Target, a DUF3791 domain-containing protein from Clostridia (possibly one domain of it): MTANPVLLQKKYARIVERFSERQKLSLNDALDCFYHSVTYRLISERVSNLHCMSDEYLMEELISEYDGKI

Starting design, a 92-residue minibinder: SKKEMEEDFETNAKLLKKFPHFLPSLRKFAKRMSPPYGKVAEKMLEKIAAAAAEMEEEEEEEEESETEERILLLLIQRNLKRLAIAAAAANN

Computed backbone of the complex, before any changes:
Amino acid sequence: MTANPVLLQKKYARIVERFSERQKLSLNDALDCFYHSVTYRLISERVSNLHCMSDEYLMEELISEYDGKI
Amino acid sequence: SKKEMEEDFETNAKLLKKFPHFLPSLRKFAKRMSPPYGKVAEKMLEKIAAAAAEMEEEEEEEEESETEERILLLLIQRNLKRLAIAAAAANN
């Protein structure tokens, strides 16, 4: 799915919201983690069509990455 | 990159068109950035606001929750910061 830029930002908001809830982080901290993640980099660079993956899939990838850094 | 900056600019303009009530908060955000980025960010935000004013509204069937709107505001702020840093670097 080719993402409308606004729809992609809304997708990011849903992912960050879920990540914040799961990891018990403030929204600001969750957004920081997301924006510095490899997961975000790959989505933004459209690597392997990751922008087409479900919110849940991408949120789980973000959690896996975050846990690996702790 | 120049392509990423253009995408950030257009994305922020589209979001600001949809959420014009974000503008006061975005102005405060830009004013509070450390020099030299604050002045660059204020100038960039006014260009983004002007671009948003020229856009046609798009129909959206889905409404955002208050939490989603707050996150969208934070995303716009971060995109604006990226644009300001890149613009300042280009002038140096």

The site was a helical surface of the target, with nonpolar and aromatic residues (V6, A13, V16, L27, L31, Y35) alongside polar and charged ones (Q9, K10, E17, D32). The starting binder met it with helix 4, part of helix 1 and the loop before helix 4. All structures and outcomes described here were computed, not measured. Mutations refer to the binder, and each variant was compared with the parent sequence, the best design up to that point.

## Variant 1

Adding K17R+F19H+E68N+I71P was predicted to weaken binding. No reliable complex could be modelled. Binder positions 17 and 19 had made no consistent target contact, and E68 had sat near the like-charged target E17, while I71 had rested against target A13, V16, E17 and L27. Proline removes much of that side chain and tends to disrupt helices, making I71P a plausible but unisolated cause.

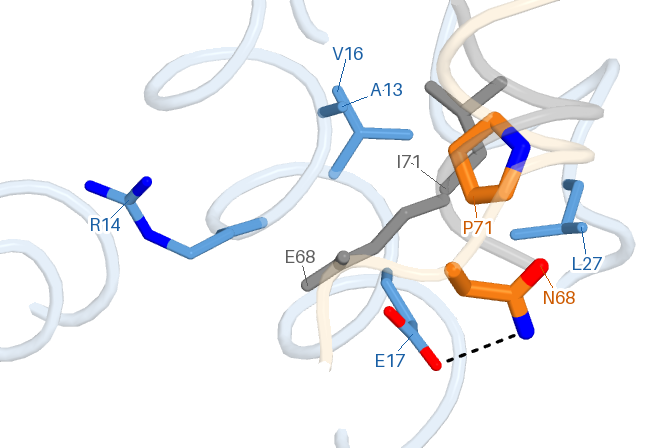
I71P and E68N near target A13, V16, E17 and L27, with old side chains in gray, new ones in orange and target residues in blue. In every panel, a dashed line is a polar contact in that particular model; the discussion ignores those that don't recur across predictions.

## Variant 2

L15T+R78D appeared to impair predicted binding, and the binder's placement became uncertain. In helix 1, L15 had contacted target V6 and Q9; in helix 4, R78 had lain against target L31 and Y35 and formed a salt bridge with D32. Threonine offers less nonpolar surface, and aspartate would bring a negative charge toward target D32, so either mutation could have been responsible.

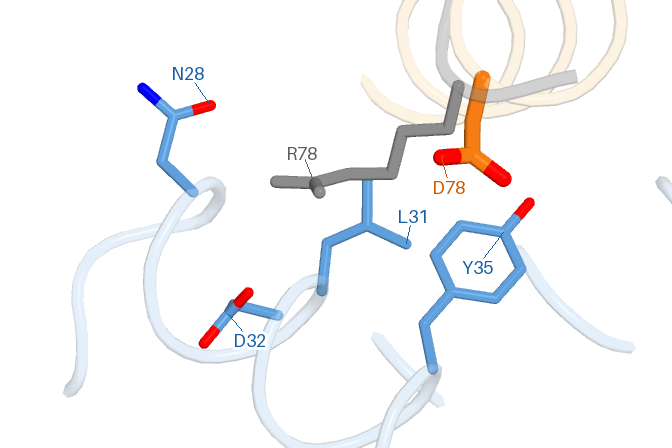
R78D beside target N28, L31, D32 and Y35.

## Variant 3

Introducing T67Q+L74W produced a decline in predicted binding. In the parent sequence, these helix 4 positions had touched target E17 and L27 (through T67) and target L31 (through L74). Both replacements were larger and may have crowded the interface, but no dependable pose emerged to show this.

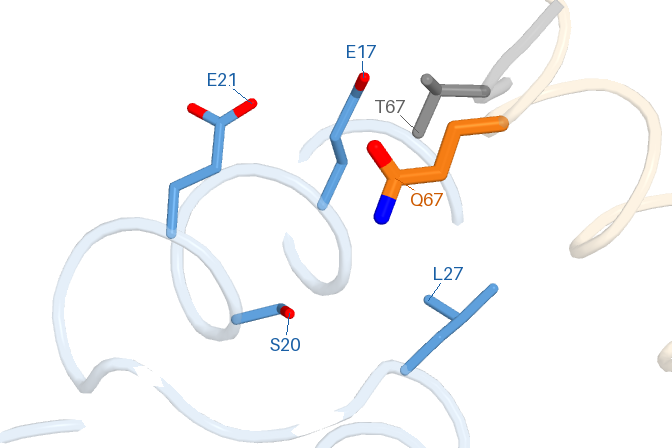
T67Q near target E17, S20, E21 and L27.

## Variant 4

The computed outcome for L15Y, compared with the parent sequence, was a loss. This mutation alone left the binder without a well-defined position on the target. A rigid, hydroxyl-bearing ring presumably fitted poorly where leucine had met target V6 and Q9.

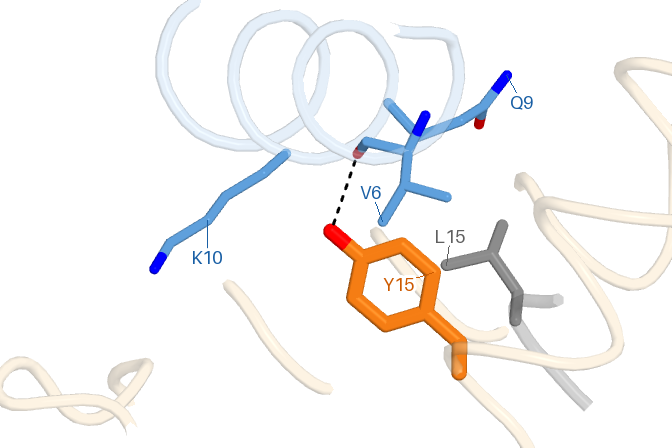
L15Y beside target V6, Q9 and K10.

## Variant 5

Relative to the parent sequence, E68Q made the predicted interaction stronger. At the start of helix 4, binder E68 had placed a negative charge close to target E17. Glutamine, similar in size but neutral and able to donate hydrogen bonds, lay against E17 and bonded to it, and binder S65 gained a hydrogen bond to the same residue. Exchanging repulsion for these bonds probably explained the gain. E68Q was carried forward.

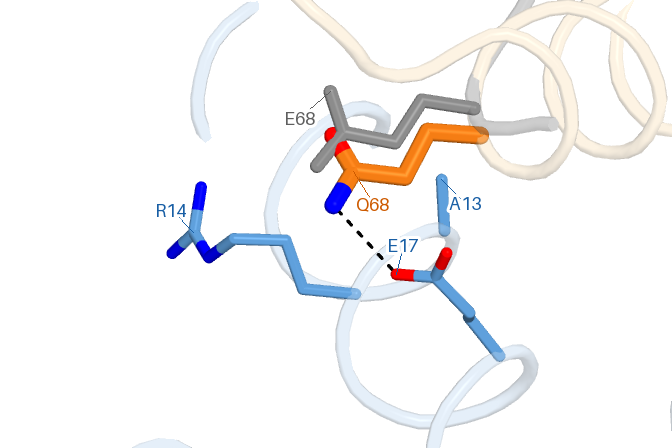
E68Q with target A13, R14 and E17.

## Variant 6

K18Q+L75M was predicted to be strongly stabilizing for binding. In helix 1, K18 had touched target V6 but sat near the positive target K10, whereas Q18 formed a hydrogen bond with that lysine. In helix 4, M75 kept the leucine's contacts with target L31 and Y35 and also reached Q9 and Y12, as might be expected of a longer, more flexible side chain. Binder R78 gained a hydrogen bond to target N28. Charge relief and fuller packing may both have contributed, and both mutations were retained.

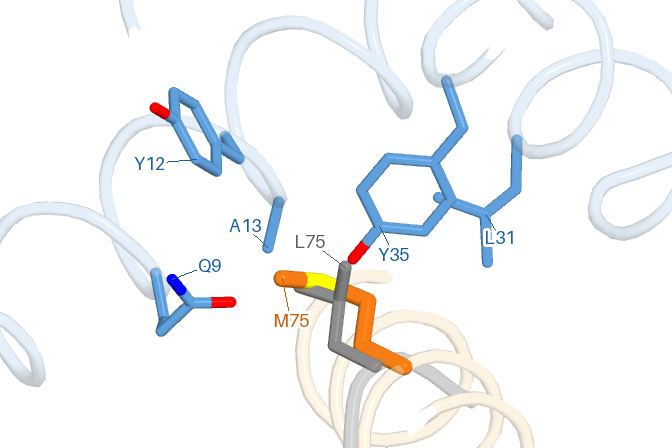
L75M among target Q9, Y12, A13, L31 and Y35.

## Variant 7

Adding K14I+Q18N+E60L+R78Y left predicted binding about the same. Binder I14 extended its contact from target V6 to P5, while the shorter N18 touched V6 but lost the hydrogen bond to target K10. In the loop, L60 only grazed the target where E60 had formed a salt bridge with K10. Y78 lay against target Y35 and H36, giving up the arginine's polar links to N28 and D32. New packing may have offset the lost polar contacts. The parent sequence was kept.

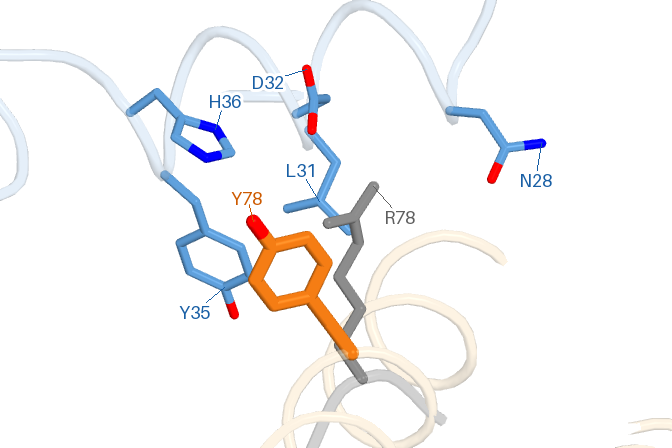
R78Y near target N28, L31, D32, Y35 and H36.

## Variant 8

R32K+K39E+Q68E+I71V appeared to impair binding in the predictions. Binder positions 32 and 39, in helices 2 and 3, made no lasting target contact before or after. E68 touched target R14 but replaced the hydrogen bond to target E17 with a like-charge pairing. V71, a carbon shorter than isoleucine, still met target A13, V16 and L27 but no longer E17. Both helix 4 mutations thus reduced contact with E17, a possible reason for the variant's rejection.

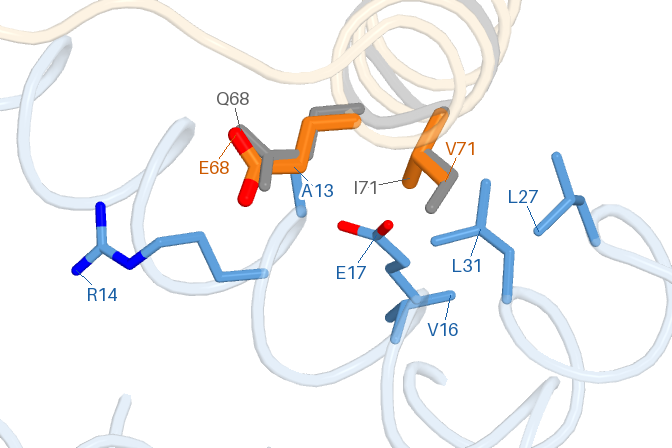
I71V and Q68E facing target A13, R14, V16, E17 and L27.

## Variant 9

Introducing L15M+H21E+R70K+I76M brought an improvement in predicted binding. Binder L15 had by then touched only target Q9, whereas M15 reached V6 as well. K70 lay against target L27 as arginine had, and binder positions 21 and 76 remained without regular target contact. Elsewhere, binder M75 gained target A13, while K14 lost target V6 and R78 lost target N28 and L31. The added methionine packing may have helped, but these mixed changes did not clearly explain the gain. All four mutations entered the parent sequence.

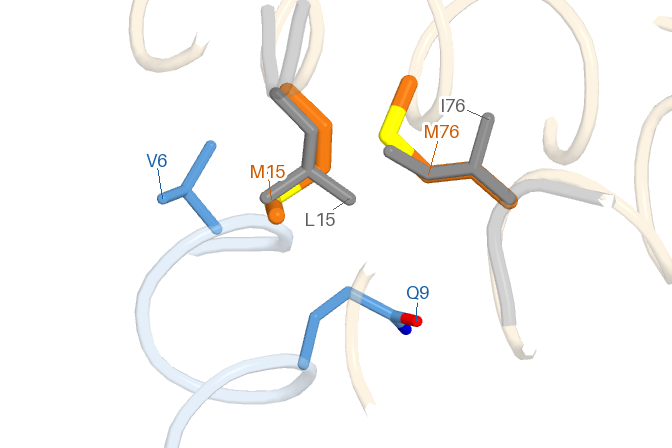
L15M and I76M, shown with target V6 and Q9.

## Variant 10

For L74I, the computed outcome was neither a gain nor a loss. Isoleucine contacted target L31 just as leucine had, and new contacts from binder K14 to target V6 and binder I71 to target L31 brought no evident benefit. This helix 4 position seemed to accept either aliphatic isomer, and L74 was kept.

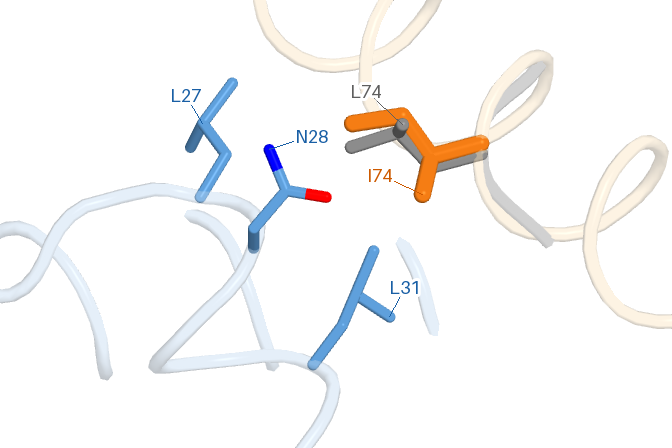
L74I beside target L27, N28 and L31.

## Variant 11

Relative to the parent sequence, M15F+I71V made the modelled interaction weaker. F15 preserved the contacts with target V6 and Q9 and added K10, but binder F19 lost target K10 and binder L72 lost target Q9, suggesting that the ring had disturbed its neighbours. V71 again fell short of target E17. A salt bridge regained between binder R78 and target D32 did not rescue the variant.

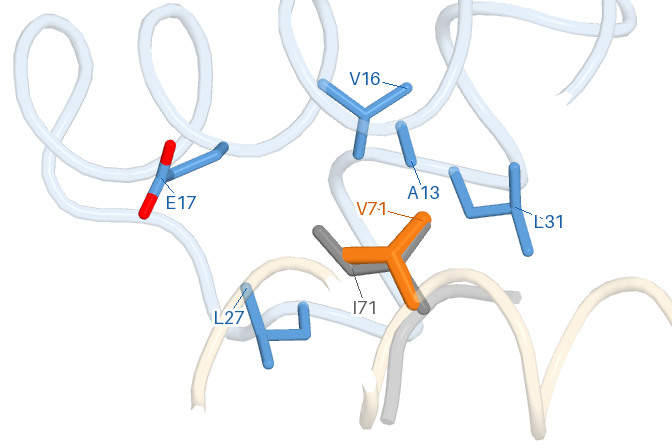
I71V facing target A13, V16, E17, L27 and L31.

## Variant 12

I71T+L74Y was computed to be strongly destabilizing for binding. T71 lost target E17 and placed a hydroxyl group against the nonpolar target A13, V16 and L27. The larger Y74 spread from target L31 onto L27 and N28. Meanwhile, binder S65 and Q68 lost their hydrogen bonds to target E17, and binder T67 lost target L27. A smaller, more polar side chain and a bulkier one a turn away may together have unseated the start of helix 4.

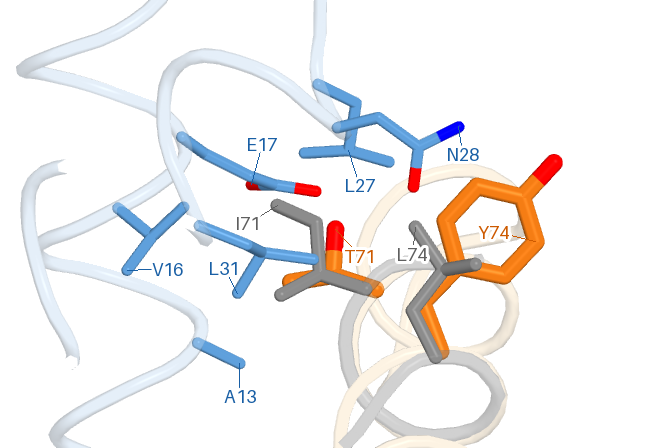
I71T and L74Y with target A13, V16, E17, L27, N28 and L31.

## Variant 13

Adding T67E+I71V was expected to make binding weaker. Binder E67 gave up the threonine's contact with target L27 and brought a carboxylate against target E17. V71 once more lost E17, and the hydrogen bonds to it from binder S65 and Q68 disappeared. Charge repulsion and reduced packing were both plausible causes. Every variant containing I71V had fared worse, although the mutation was never tested alone.

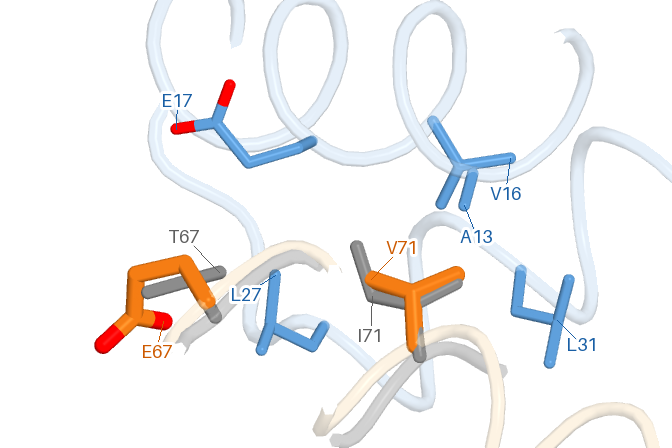
I71V and T67E near target A13, V16, E17 and L27.

## Variant 14

I71F+M75Y appeared to impair predicted binding severely. F71 kept target A13 and V16 but shifted from E17 and L27 toward Y12, L31 and Y35, which binder M75 had previously covered. Y75 formed a hydrogen bond with target Q9 and still touched Y35, but lost Y12, A13 and L31. The two rings, a helical turn apart, probably could not reproduce the fit of the aliphatic pair.

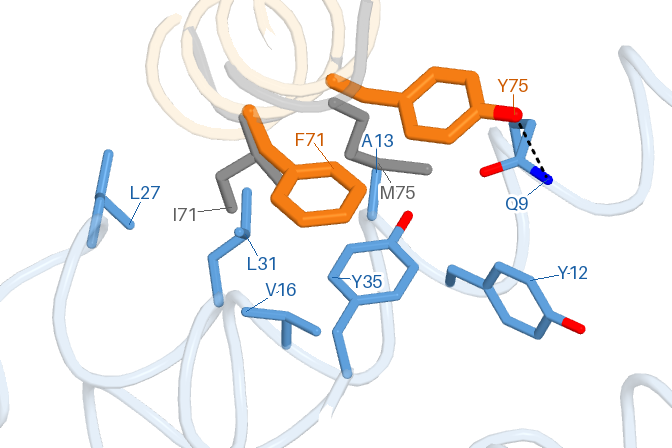
I71F and M75Y among target Q9, Y12, A13, V16, L31 and Y35.

## Variant 15

Introducing Q68E gave no appreciable shift in predicted binding. The like-charge pairing with target E17 returned, and the hydrogen bonds to it from binder positions 65 and 68 were lost. These contacts did not account for the neutral result, given that the opposite mutation had helped in variant 5. The benefit of glutamine may have depended on the rest of the interface, which had since changed. Q68 was kept.

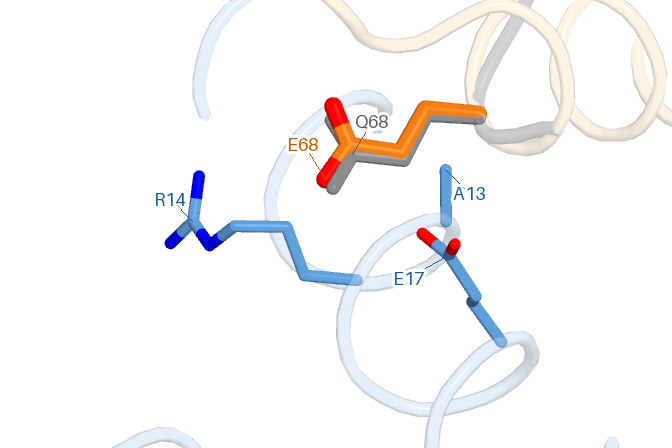
Q68E with target A13, R14 and E17.

## Variant 16

The computed outcome for M75H was a large loss against the parent sequence. Histidine touched target Y12 and Y35 and formed a hydrogen bond with the latter, but gave up the methionine's contacts with target Q9, A13 and L31. As a single mutation, this showed the sensitivity of binder position 75. A flexible nonpolar chain apparently filled the space better than a polar ring, even one that gained a hydrogen bond.

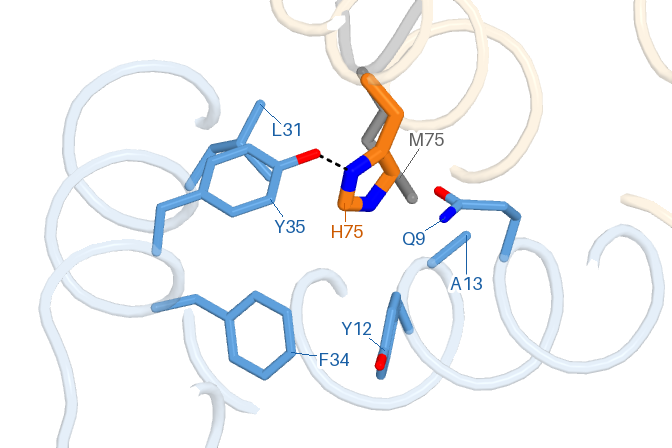
M75H among target Q9, Y12, A13, L31 and Y35.

## Variant 17

Relative to the parent sequence, E60D made the predicted interaction neither stronger nor weaker. Binder E60 had only brushed target L7 and K10, whereas D60 formed a salt bridge with K10. Ion pairs from loops often contribute little because water competes for both charges, which may have applied here. The mutation was not adopted.

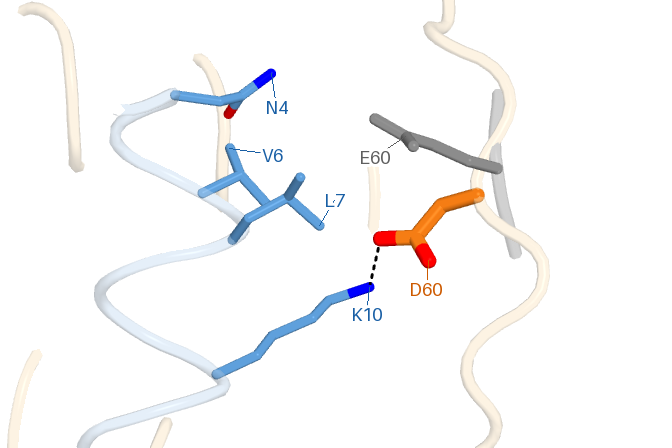
E60D near target N4, V6, L7 and K10.

## Variant 18

E60R+Q68R+L72M+R78L was predicted to be destabilizing for binding. Binder R60 lost the glutamate's marginal contacts. R68 formed a salt bridge with target E17 but also lay against target A13 and the positive R14. M72 retained target K10 while losing the leucine's contacts with Q9 and A13, and L78 added target L31 to the contact with Y35. Poorer packing at binder position 72 or the added charge near target R14 may have outweighed the new contacts.

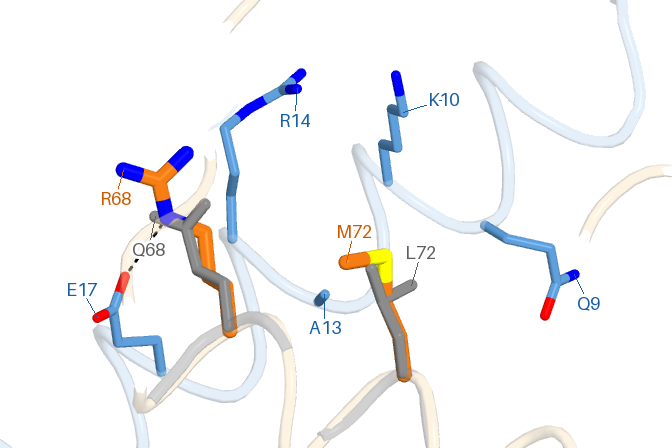
Q68R and L72M facing target Q9, K10, A13, R14 and E17.

## Variant 19

Adding E62K made essentially no difference to predicted binding. This binder loop residue had made only glancing contact with target K10 and R14, and the lysine made no persistent contact. The position was probably too peripheral for its charge to matter, and the parent sequence stood.

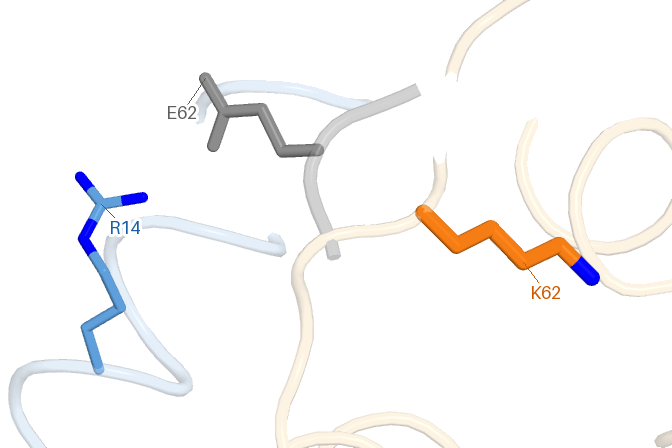
E62K near target R14.

## Final design

The best design was variant 9, which carried L15M+K18Q+H21E+E68Q+R70K+L75M+I76M. Its predicted binding was far better than that of the starting design, and its interface was modelled with confidence.

Final sequence: SKKEMEEDFETNAKMLKQFPEFLPSLRKFAKRMSPPYGKVAEKMLEKIAAAAAEMEEEEEEEEESETQEKILLLMMQRNLKRLAIAAAAANN

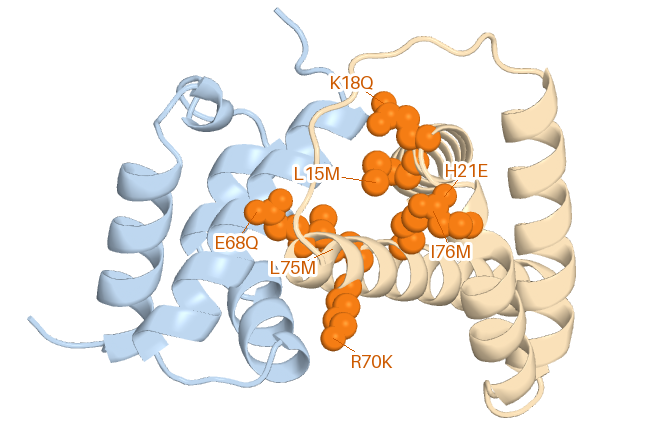
The whole final complex, with the target in pale blue, the binder in pale orange and side chains differing from the start as orange spheres.

## Preferences of the target

The predictions favored an aliphatic face on binder helix 4, with I71 against target A13, V16, E17 and L27, and M75 against target Q9, Y12, A13, L31 and Y35. Histidine at binder position 75 was strongly disfavored on its own, and every variant replacing I71 fared worse, though always with other mutations present. Binder L72 over target Q9, K10 and A13, and leucine or isoleucine at position 74 over target L31, completed this face. In helix 1, leucine or methionine at position 15 suited target V6 and Q9. Variants with aromatic residues at binder positions 15, 71, 74 or 75 were consistently predicted to bind less well.

Around this core, the predictions favored neutral hydrogen-bonding side chains over like charges: binder Q18 for target K10, and binder Q68, supported by S65, for target E17. These preferences were less firm, since K18Q was never isolated and Q68 could later be reverted without clear cost. Salt bridges from binder positions 60 and 78 seemed dispensable, and position 62 tolerated charge reversal. Overall, the predictions favored preserving the close nonpolar fit at binder positions 71 and 75, and avoiding rings, shorter side chains or polar groups there.